Client: The target is a type II toxin-antitoxin system RelE/ParE family toxin from Bacteroidota: MANSTSFTSTLSSRAQKEITQAWGWYEERQQGLGDRFVKEIIARIHKIEQSPDRHPTRYRYYKETPVPVFPFLIIYRINKRKRTVRIVSIFHTSLNPRKKY

The starting antibody Fv, with heavy (HC) and light (LC) chains each numbered sequentially, is: VH: DVQLQESGPSLVKPSQTLSLTCSVTGDSITSGYWSWIRKFPGNRLEYMGFVYGSVLVYYNPSLKSRISITRDTSKNQYYLDLNSVTTEDTATYYCANLKNGYWGQGTLVTVSA VL: DIVLTQSPATLSVTPGNSVSLSCRASQSVDSRLHWYQQKSHESPRLLIKYASTLESGIPSRFSGSGSGTDFTLSINSVETEDFGMYFCQQTLKSNKTFGGGTKLEIK

The predicted pose of the binder on its target:
């Protein structure tokens, strides 16, 4: 049963690809490291769902929050009327910032 | 013990979508990765892809435009959809948890006019 | 994608003799190489995980060795129930590819 006080989230196809590629890259380097990465992503998305306005707006309507331990940002948008969050990108912080959006 | 069971049609016409269900008992699909594999006539195995958690999905690049793998955690099931099939998609389809070595019994799907 | 090449394609053996099956990877997979047995009308059965770790319930006559690109499955004193197909699989990459298989048959 959905919590009436929480937002629900969806992932863009870009975000899903980025998570999957990062998971694979980390698993190649160390068995289990990709699983830790995904755990941190899931936990951070859950925090976004609980308080989506908590994080700063960086460009237009996009908000960003860092992923603990890993060099990634979760970039997302809020739809307050529908009480939804769209996860736009799981962006590696060493990439060109022009590619965030 | 963990059991995986494939279900779905055994005959599909060319250009249609092949849709299969894997029902899992004895373990939760909410952790680990859960795969689809197929075995062609002539004993060649092809890895098709997996789902992992609520956020990860992977598809074999050779199938990427045609394949979708989804899940329903409330039913403890995950699914394969393969679009625009041809006779070359005739194979025995398996669902599997590769980390633990669990495989379904397999289901033969024939693509024929 | 990582290509796994298994040889020989077919191996004929008299029960009681020992055999070795080869799997070579197109690039290093470290030790993330696994061996399966598949008999007619059955699902694949995991024998060896991570190159050399015997799966629970698998007879000790099976063993695996190798790392990197060259891997071997050995069967000491082949028994009649051992005949069938053997596949290697790598899980280093997300596309968890299989080898072409070796058919073990009675001589």
């Amino acid at each position: 049963m959905a919590n009436s006080t929480s937002f629900t989230s969806t992932l863009s196809s870009r975000a899903q690809k980025e998570i999957t590629q990062a998971w694979g890259w980390y698993e190649e380097r160390q068995q289990g490291l990709g699983d830790r990465f995904v755990k941190e992503i899931i936990a951070r998305i859950h925090k976004i769902e609980q308080s989506p306005d908590r994080h700063p707006t960086r460009y237009r309507y996009y908000k960003e929050t860092p992923v603990p331990v890993f060099p990634f940002l979760i970039i997302y948008r809020i739809n307050k009327r529908k009480r939804t969050v769209r996860i736009v990108s799981i962006f590696h912080t060493s990439l060109n910032p022009r590619k965030k959006y | 013990d963990v059991q995986l069971q494939e279900s779905g049609p055994s005959l599909v016409k060319p250009s249609q979508t092949l849709s299969l269900t894997c029902s899992v008992t004895g373990d939760s699909i909410t952790s680990g990765y859960w795969s689809w594999i197929r075995k062609f006539p002539g004993n060649r195995l092809e890895y098709m892809g997996f789902v992992y958690g609520s956020v990860l999905v992977y598809y074999n690049p050779s199938l990427k435009s045609r394949i979708s793998i989804t899940r329903d955690t409330s039913k403890n099931q995950y699914y394969l959809d393969l679009n625009s099939v041809t006779t070359e998609d005739t194979a025995t389809y398996y669902c599997a948890n590769l980390k633990n070595g669990y495989w379904g019994q397999g289901t033969l799907v024939t693509v024929s006019a | 994608d990582i290509v796994l090449t298994q040889s020989p394609a077919t191996l004929s053996v008299t029960p009681g003799n020992s055999v070795s099956l080869s799997c070579r990877a197109s690039q290093s997979v470290d030790s993330r190489l696994h061996w399966y047995q598949q008999k007619s009308h059955e699902s694949p059965r995991l024998l060896i995980k991570y190159a050399s770790t015997l799966e629970s319930g698998i007879p000790s006559r099976f063993s695996g060795s190798g790392s990197g690109t060259d891997f071997t499955l050995s069967i000491n004193s082949v028994e009649t129930e051992d005949f069938g197909m053997y596949f290697c699989q790598q899980t280093l990459k997300s596309n968890k590819t299989f080898g072409g298989g070796t058919k073990l048959e009675i001589k």

Consultant: Every structure and every effect on binding here is computed, not measured.

Client: What does HC Y52H/Y58N with LC R32K do?

Consultant: It is predicted to weaken binding greatly. In the template, HC Tyr52 hydrogen-bonds to target Asp35, HC Tyr58 rests on target Thr20, and LC Arg32 hydrogen-bonds to the backbone of target Glu27 and Glu28. The mutant has no reliable placement, so I can only infer that the smaller replacements struggle to reproduce these contacts.

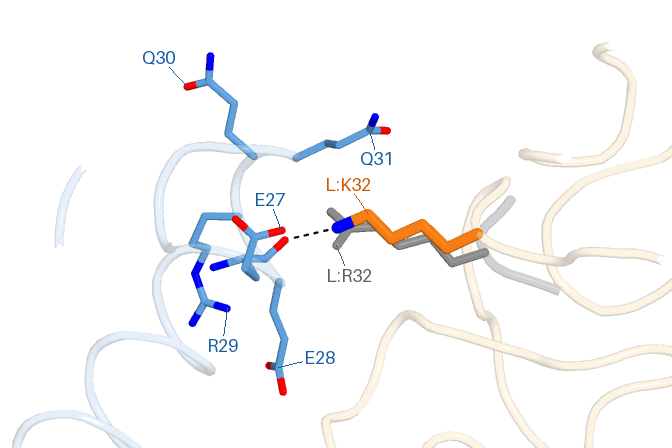
LC R32K near target Glu27, Glu28 and Gln31, with the old side chain gray, the new one orange and target residues blue. Dashes in these pictures mark polar contacts in a single prediction; the description keeps to bonds found in a majority of the models.

Client: And HC F50W/L56E with LC K96R?

Consultant: Much weaker binding is predicted, with an uncertain pose. HC Phe50 lies against target Trp23, which LC Lys96 only grazes. HC Leu56 nestles among target Ile19, Thr20, Trp23 and Val38, a largely hydrophobic patch where burying glutamate is probably costly.

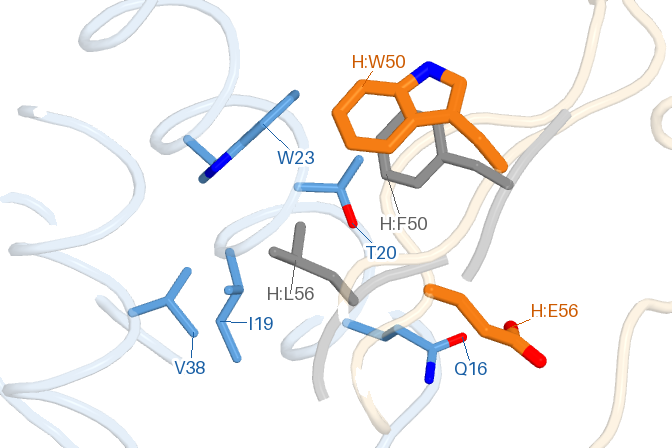
HC F50W/L56E overlaid on the template's pose, near target Ile19, Thr20, Trp23 and Val38.

Client: How about HC Y52E/L56K with LC S94T?

Consultant: This mutant is predicted to bind more weakly. HC Lys56 keeps target Trp23 and Val38 and forms a salt bridge with Asp35, but gives up Ile19 and Thr20. HC Glu52 makes no lasting contact, and LC Thr94 stays as peripheral as serine. The new charge pair apparently cannot repay the lost packing.

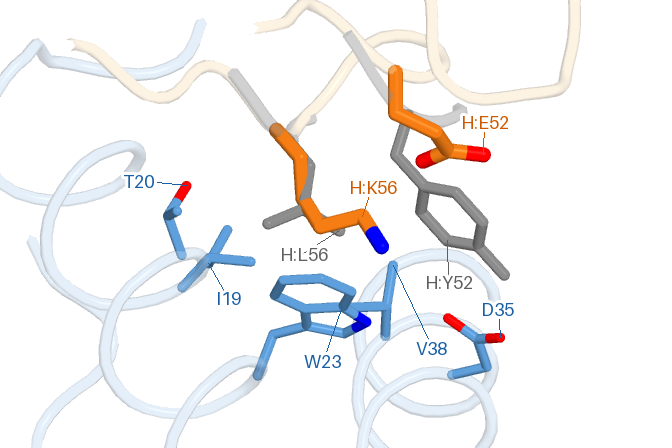
HC Y52E/L56K beside target Trp23, Asp35 and Val38.

Client: What about HC Y52F/Y58Q with LC L92Y?

Consultant: The combination is predicted to weaken binding sharply. HC Phe52 touches target Val38 and Lys39 but lacks the hydroxyl for bonding to Asp35. HC Gln58 lets go of target Thr20, and LC Tyr92 only brushes target Glu28, where leucine packed. HC Lys99 gains a salt bridge to target Asp35, seemingly too little compensation.

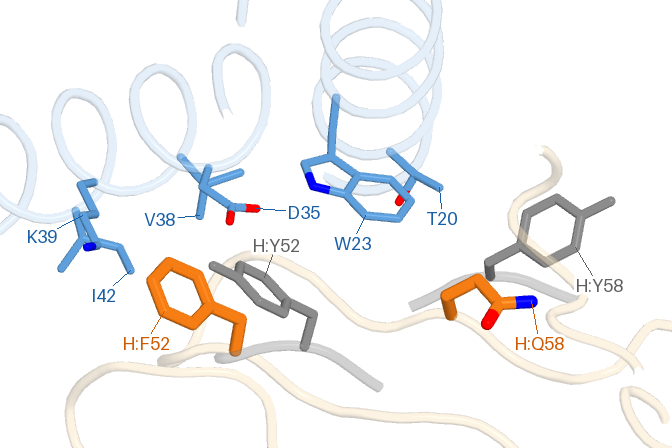
HC Y52F/Y58Q with target Thr20, Asp35, Val38 and Lys39.

Client: Next, HC F50D/Y52M with LC S94T?

Consultant: It is predicted to bind far more weakly, and its position on the target is unresolved. Two aromatic rings in CDR-H2 disappear together. Aspartate at HC 50 seems a poor partner for the indole ring of target Trp23, though its effect is not isolated.

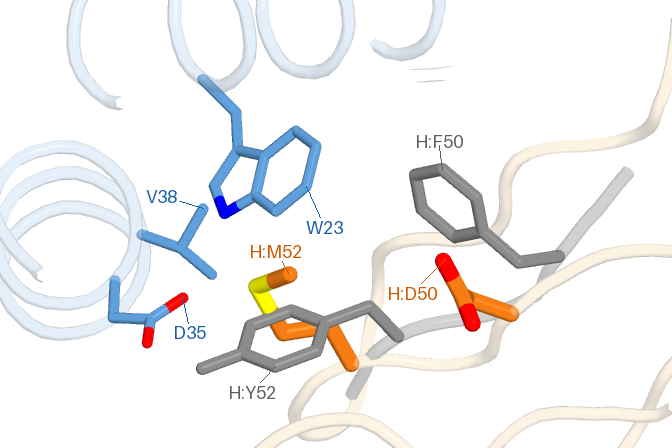
HC F50D/Y52M near target Trp23, Asp35 and Val38.

Client: What happens with HC V55H/Y58Q and LC R32Q?

Consultant: Predicted binding falls steeply, and no dependable pose emerges. HC Val55 sits against target Leu11, Ile19 and Ile42, which may not welcome a polar histidine. The glutamines also remove a ring from target Thr20 and a positive charge from beside target Glu28.

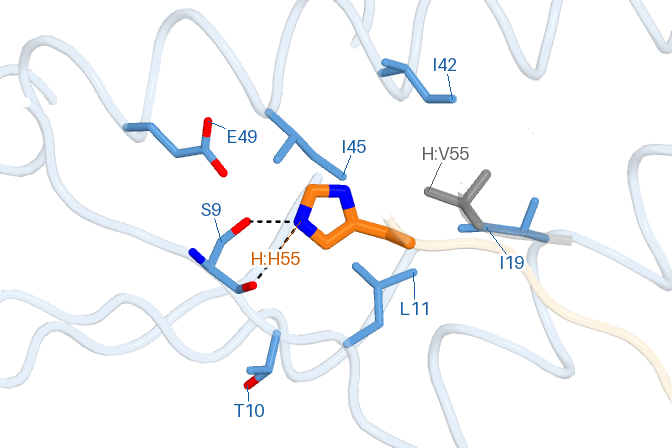
HC V55H among target Leu11, Ile19 and Ile42.

Client: And HC L56F/Y58F/K99R?

Consultant: This is predicted to strengthen binding greatly, and becomes the template. HC Arg99, in CDR-H3, forms salt bridges with target Glu27 and Asp35, where lysine had no stable partner. HC Phe56 covers target Ile19, Thr20 and Trp23 but loses Val38, which HC Val55 picks up while releasing Leu11. HC Phe58 still packs against target Thr20, so that contact needs no hydroxyl. Arginine's broad charged tip plausibly helps, but the three mutations share the credit.

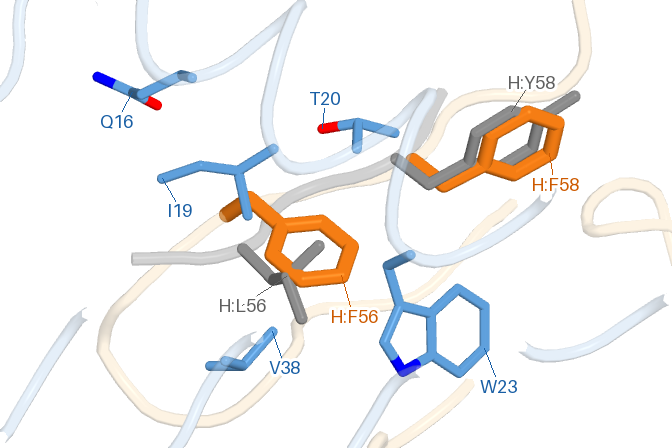
HC L56F/Y58F beside target Ile19, Thr20, Trp23 and Val38.

Client: What of HC Y33F/F56M with LC E55Q?

Consultant: The mutant is predicted to bind more tightly, so it takes over as the template. HC Met56 retains target Ile19, Thr20 and Trp23 and regains Val38, perhaps because a flexible chain follows the surface better. HC Phe33, in CDR-H1, keeps target Trp23, while LC 55 has no persistent contact before or after. HC Ser54 gains a backbone hydrogen bond with target Gln16, and HC Val55 recovers target Leu11. HC Tyr52 loses its hydrogen bond to target Asp35, which therefore looks dispensable.

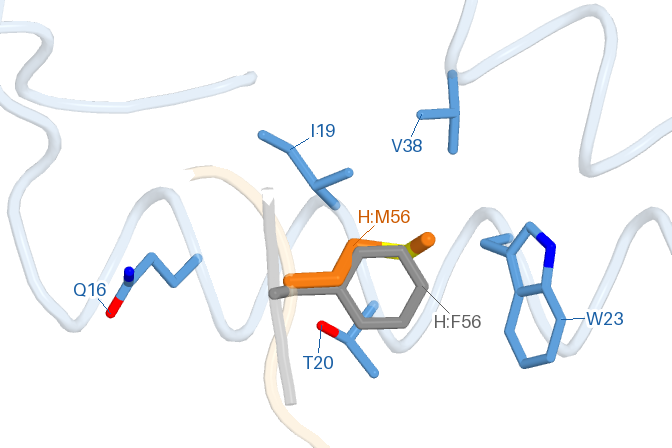
HC F56M with target Ile19, Thr20, Trp23 and Val38.

Client: How does HC V55G/F58L with LC R32E fare?

Consultant: It is predicted to weaken binding severely, leaving the pose in doubt. Glycine removes the side chain that meets target Leu11 and Ile42, and leucine replaces the ring on target Thr20. LC Glu32, in CDR-L1, cannot donate arginine's side-chain hydrogen bonds and may repel target Glu27 and Glu28.

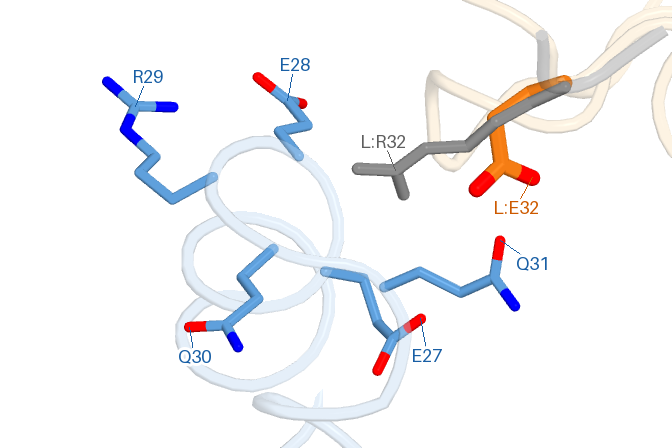
LC R32E superimposed on the template's pose, near target Glu27, Glu28 and Gln31.

Client: And HC F33L/V55P with LC S94D?

Consultant: Here too the mutant is predicted to bind much more weakly, without a trustworthy placement. HC 33 loses the ring that meets target Trp23, and LC 94 brings a charge near that same residue. Proline might also distort CDR-H2 where HC Val55 reaches target Leu11.

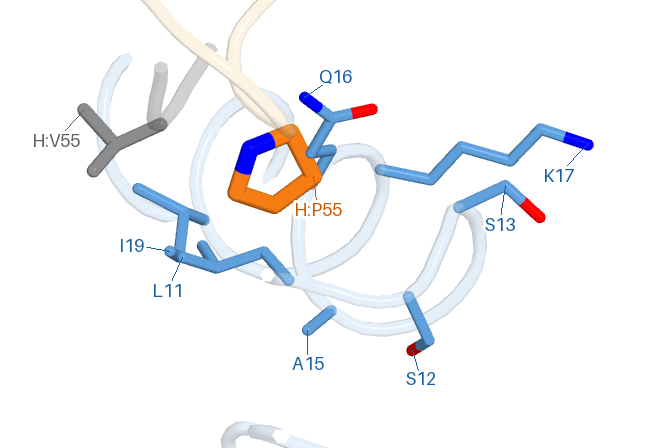
HC V55P overlaid on the template's pose, near target Leu11, Gln16 and Ile19.

Client: What about HC F33L with LC L92F/S94Y?

Consultant: A large loss of binding is predicted. HC Leu33 still touches target Trp23, LC Phe92 keeps target Glu28, and LC Tyr94 now packs against target Thr20, Trp23 and Gly24. However, the backbone hydrogen bonds of HC Ser54 and Val57 with target Gln16 and Thr20 vanish, even as HC Tyr52 regains its bond to target Asp35. The extra bulk in CDR-L3 may push CDR-H2 out of position.

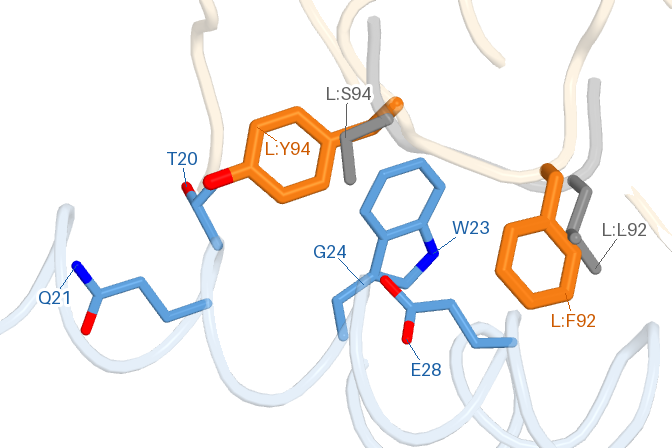
LC L92F/S94Y beside target Thr20, Trp23, Gly24 and Glu28.

Client: And HC Y52D/M56H with LC L92K?

Consultant: These are predicted to weaken binding markedly, and the pose is unreliable. HC Tyr52 and Met56 both cover target Val38, which polar replacements probably do poorly. LC Lys92 could in principle pair with target Glu28, but no benefit is evident.

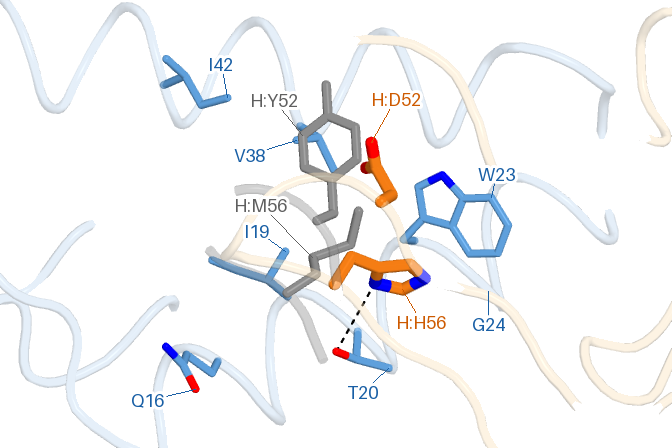
HC Y52D/M56H near target Ile19, Trp23 and Val38.

Client: How about HC Y52L with LC L92F/S94G?

Consultant: It is predicted to bind far more weakly, with no settled pose. Leucine and phenylalanine keep hydrophobic side chains at the positions facing target Val38 and Glu28, and LC Ser94 had little contact to lose. The contacts do not explain this result.

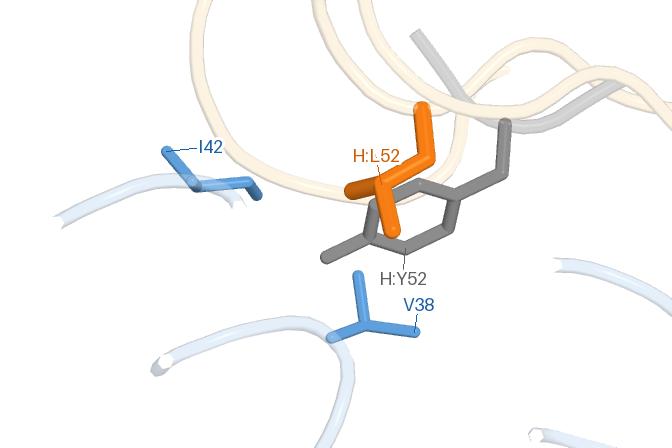
HC Y52L near target Val38 and Ile42.

Client: What does HC S54D/M56L with LC L92K give?

Consultant: Much weaker predicted binding, and an unclear placement. Leucine at HC 56 packed well in the starting design, so suspicion leans toward the two new charges. One replaces HC Ser54, by target Gln16, and the other replaces the LC leucine lying against target Glu28.

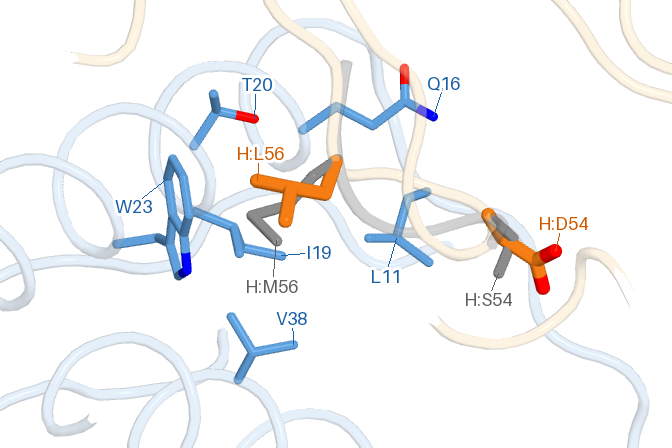
HC S54D/M56L superimposed on the template's pose, near target Gln16, Ile19 and Trp23.

Client: And HC F50L/V55I/R99S?

Consultant: This is predicted to weaken binding substantially. HC Leu50 keeps target Trp23, and HC Ile55 extends beyond target Leu11 and Ile42 to Ile19, Val38 and Ile41. But HC Ser99 forfeits the salt bridge to target Asp35, HC Met56 loses target Val38, and HC Ser54 loses its bond with target Gln16. Wider packing at one position apparently does not offset those losses.

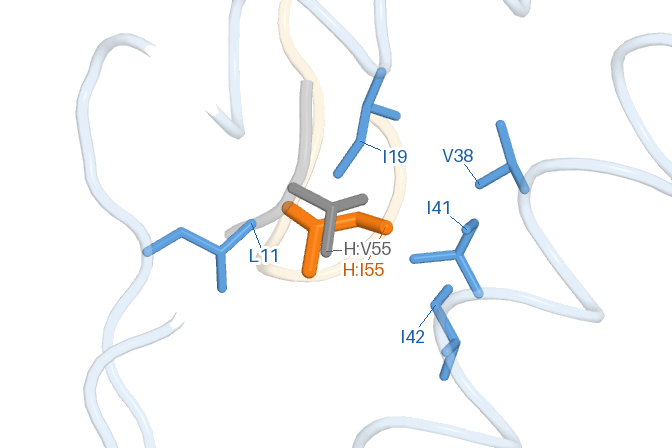
HC V55I among target Leu11, Ile19, Val38, Ile41 and Ile42.

Client: What about HC Y52I with LC Y50K/K93Y?

Consultant: The mutant is predicted to bind much more weakly and cannot be placed with confidence. It removes the rings of HC Tyr52 from target Val38 and of LC Tyr50 from target Gln31. Tyrosine also cannot make the salt bridge between LC Lys93 and target Glu28. Any of these could contribute.

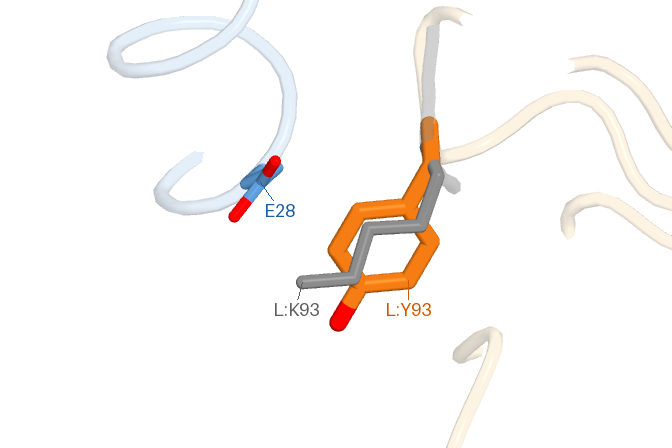
LC K93Y overlaid on the template's pose, beside target Glu28.

Client: Which design comes out best overall?

Consultant: The template carrying HC Y33F/L56M/Y58F/K99R and LC E55Q. It is predicted to bind far more tightly than the start, with a confidently modelled interface: VH: DVQLQESGPSLVKPSQTLSLTCSVTGDSITSGFWSWIRKFPGNRLEYMGFVYGSVMVFYNPSLKSRISITRDTSKNQYYLDLNSVTTEDTATYYCANLRNGYWGQGTLVTVSA VL: DIVLTQSPATLSVTPGNSVSLSCRASQSVDSRLHWYQQKSHESPRLLIKYASTLQSGIPSRFSGSGSGTDFTLSINSVETEDFGMYFCQQTLKSNKTFGGGTKLEIK

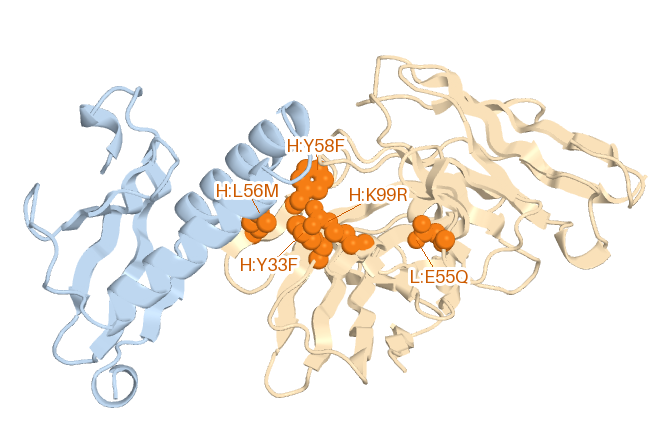
The final complex, with the target pale blue, the binder pale orange and side chains that differ from the start as orange spheres.

Client: So what does this target want from a binder?

Consultant: The predictions favor hydrophobic coverage of its helical face, led by CDR-H2. That means methionine at HC 56 over target Ile19, Thr20, Trp23 and Val38, and a compact valine at HC 55 against target Leu11 and Ile42. They favor aromatic rings around these: HC Phe33 and Phe50 on target Trp23, HC Phe58 on target Thr20, and HC Tyr52 on target Val38. The backbone hydrogen bonds at HC 54 and 57 look worth preserving.

At the acidic edge, they favor positive side chains: HC Arg99 for target Asp35, LC Lys93 for target Glu28, and LC Arg32 for the backbone of target Glu27 and Glu28. LC Leu92 and Tyr50 complete the packing on target Glu28 and Gln31.

They disfavor charged or polar side chains in the hydrophobic patch, larger rings at LC 92 and 94, and replacing HC Tyr52 or LC Arg32. Since every mutant combines several mutations, these preferences at single positions remain inferences.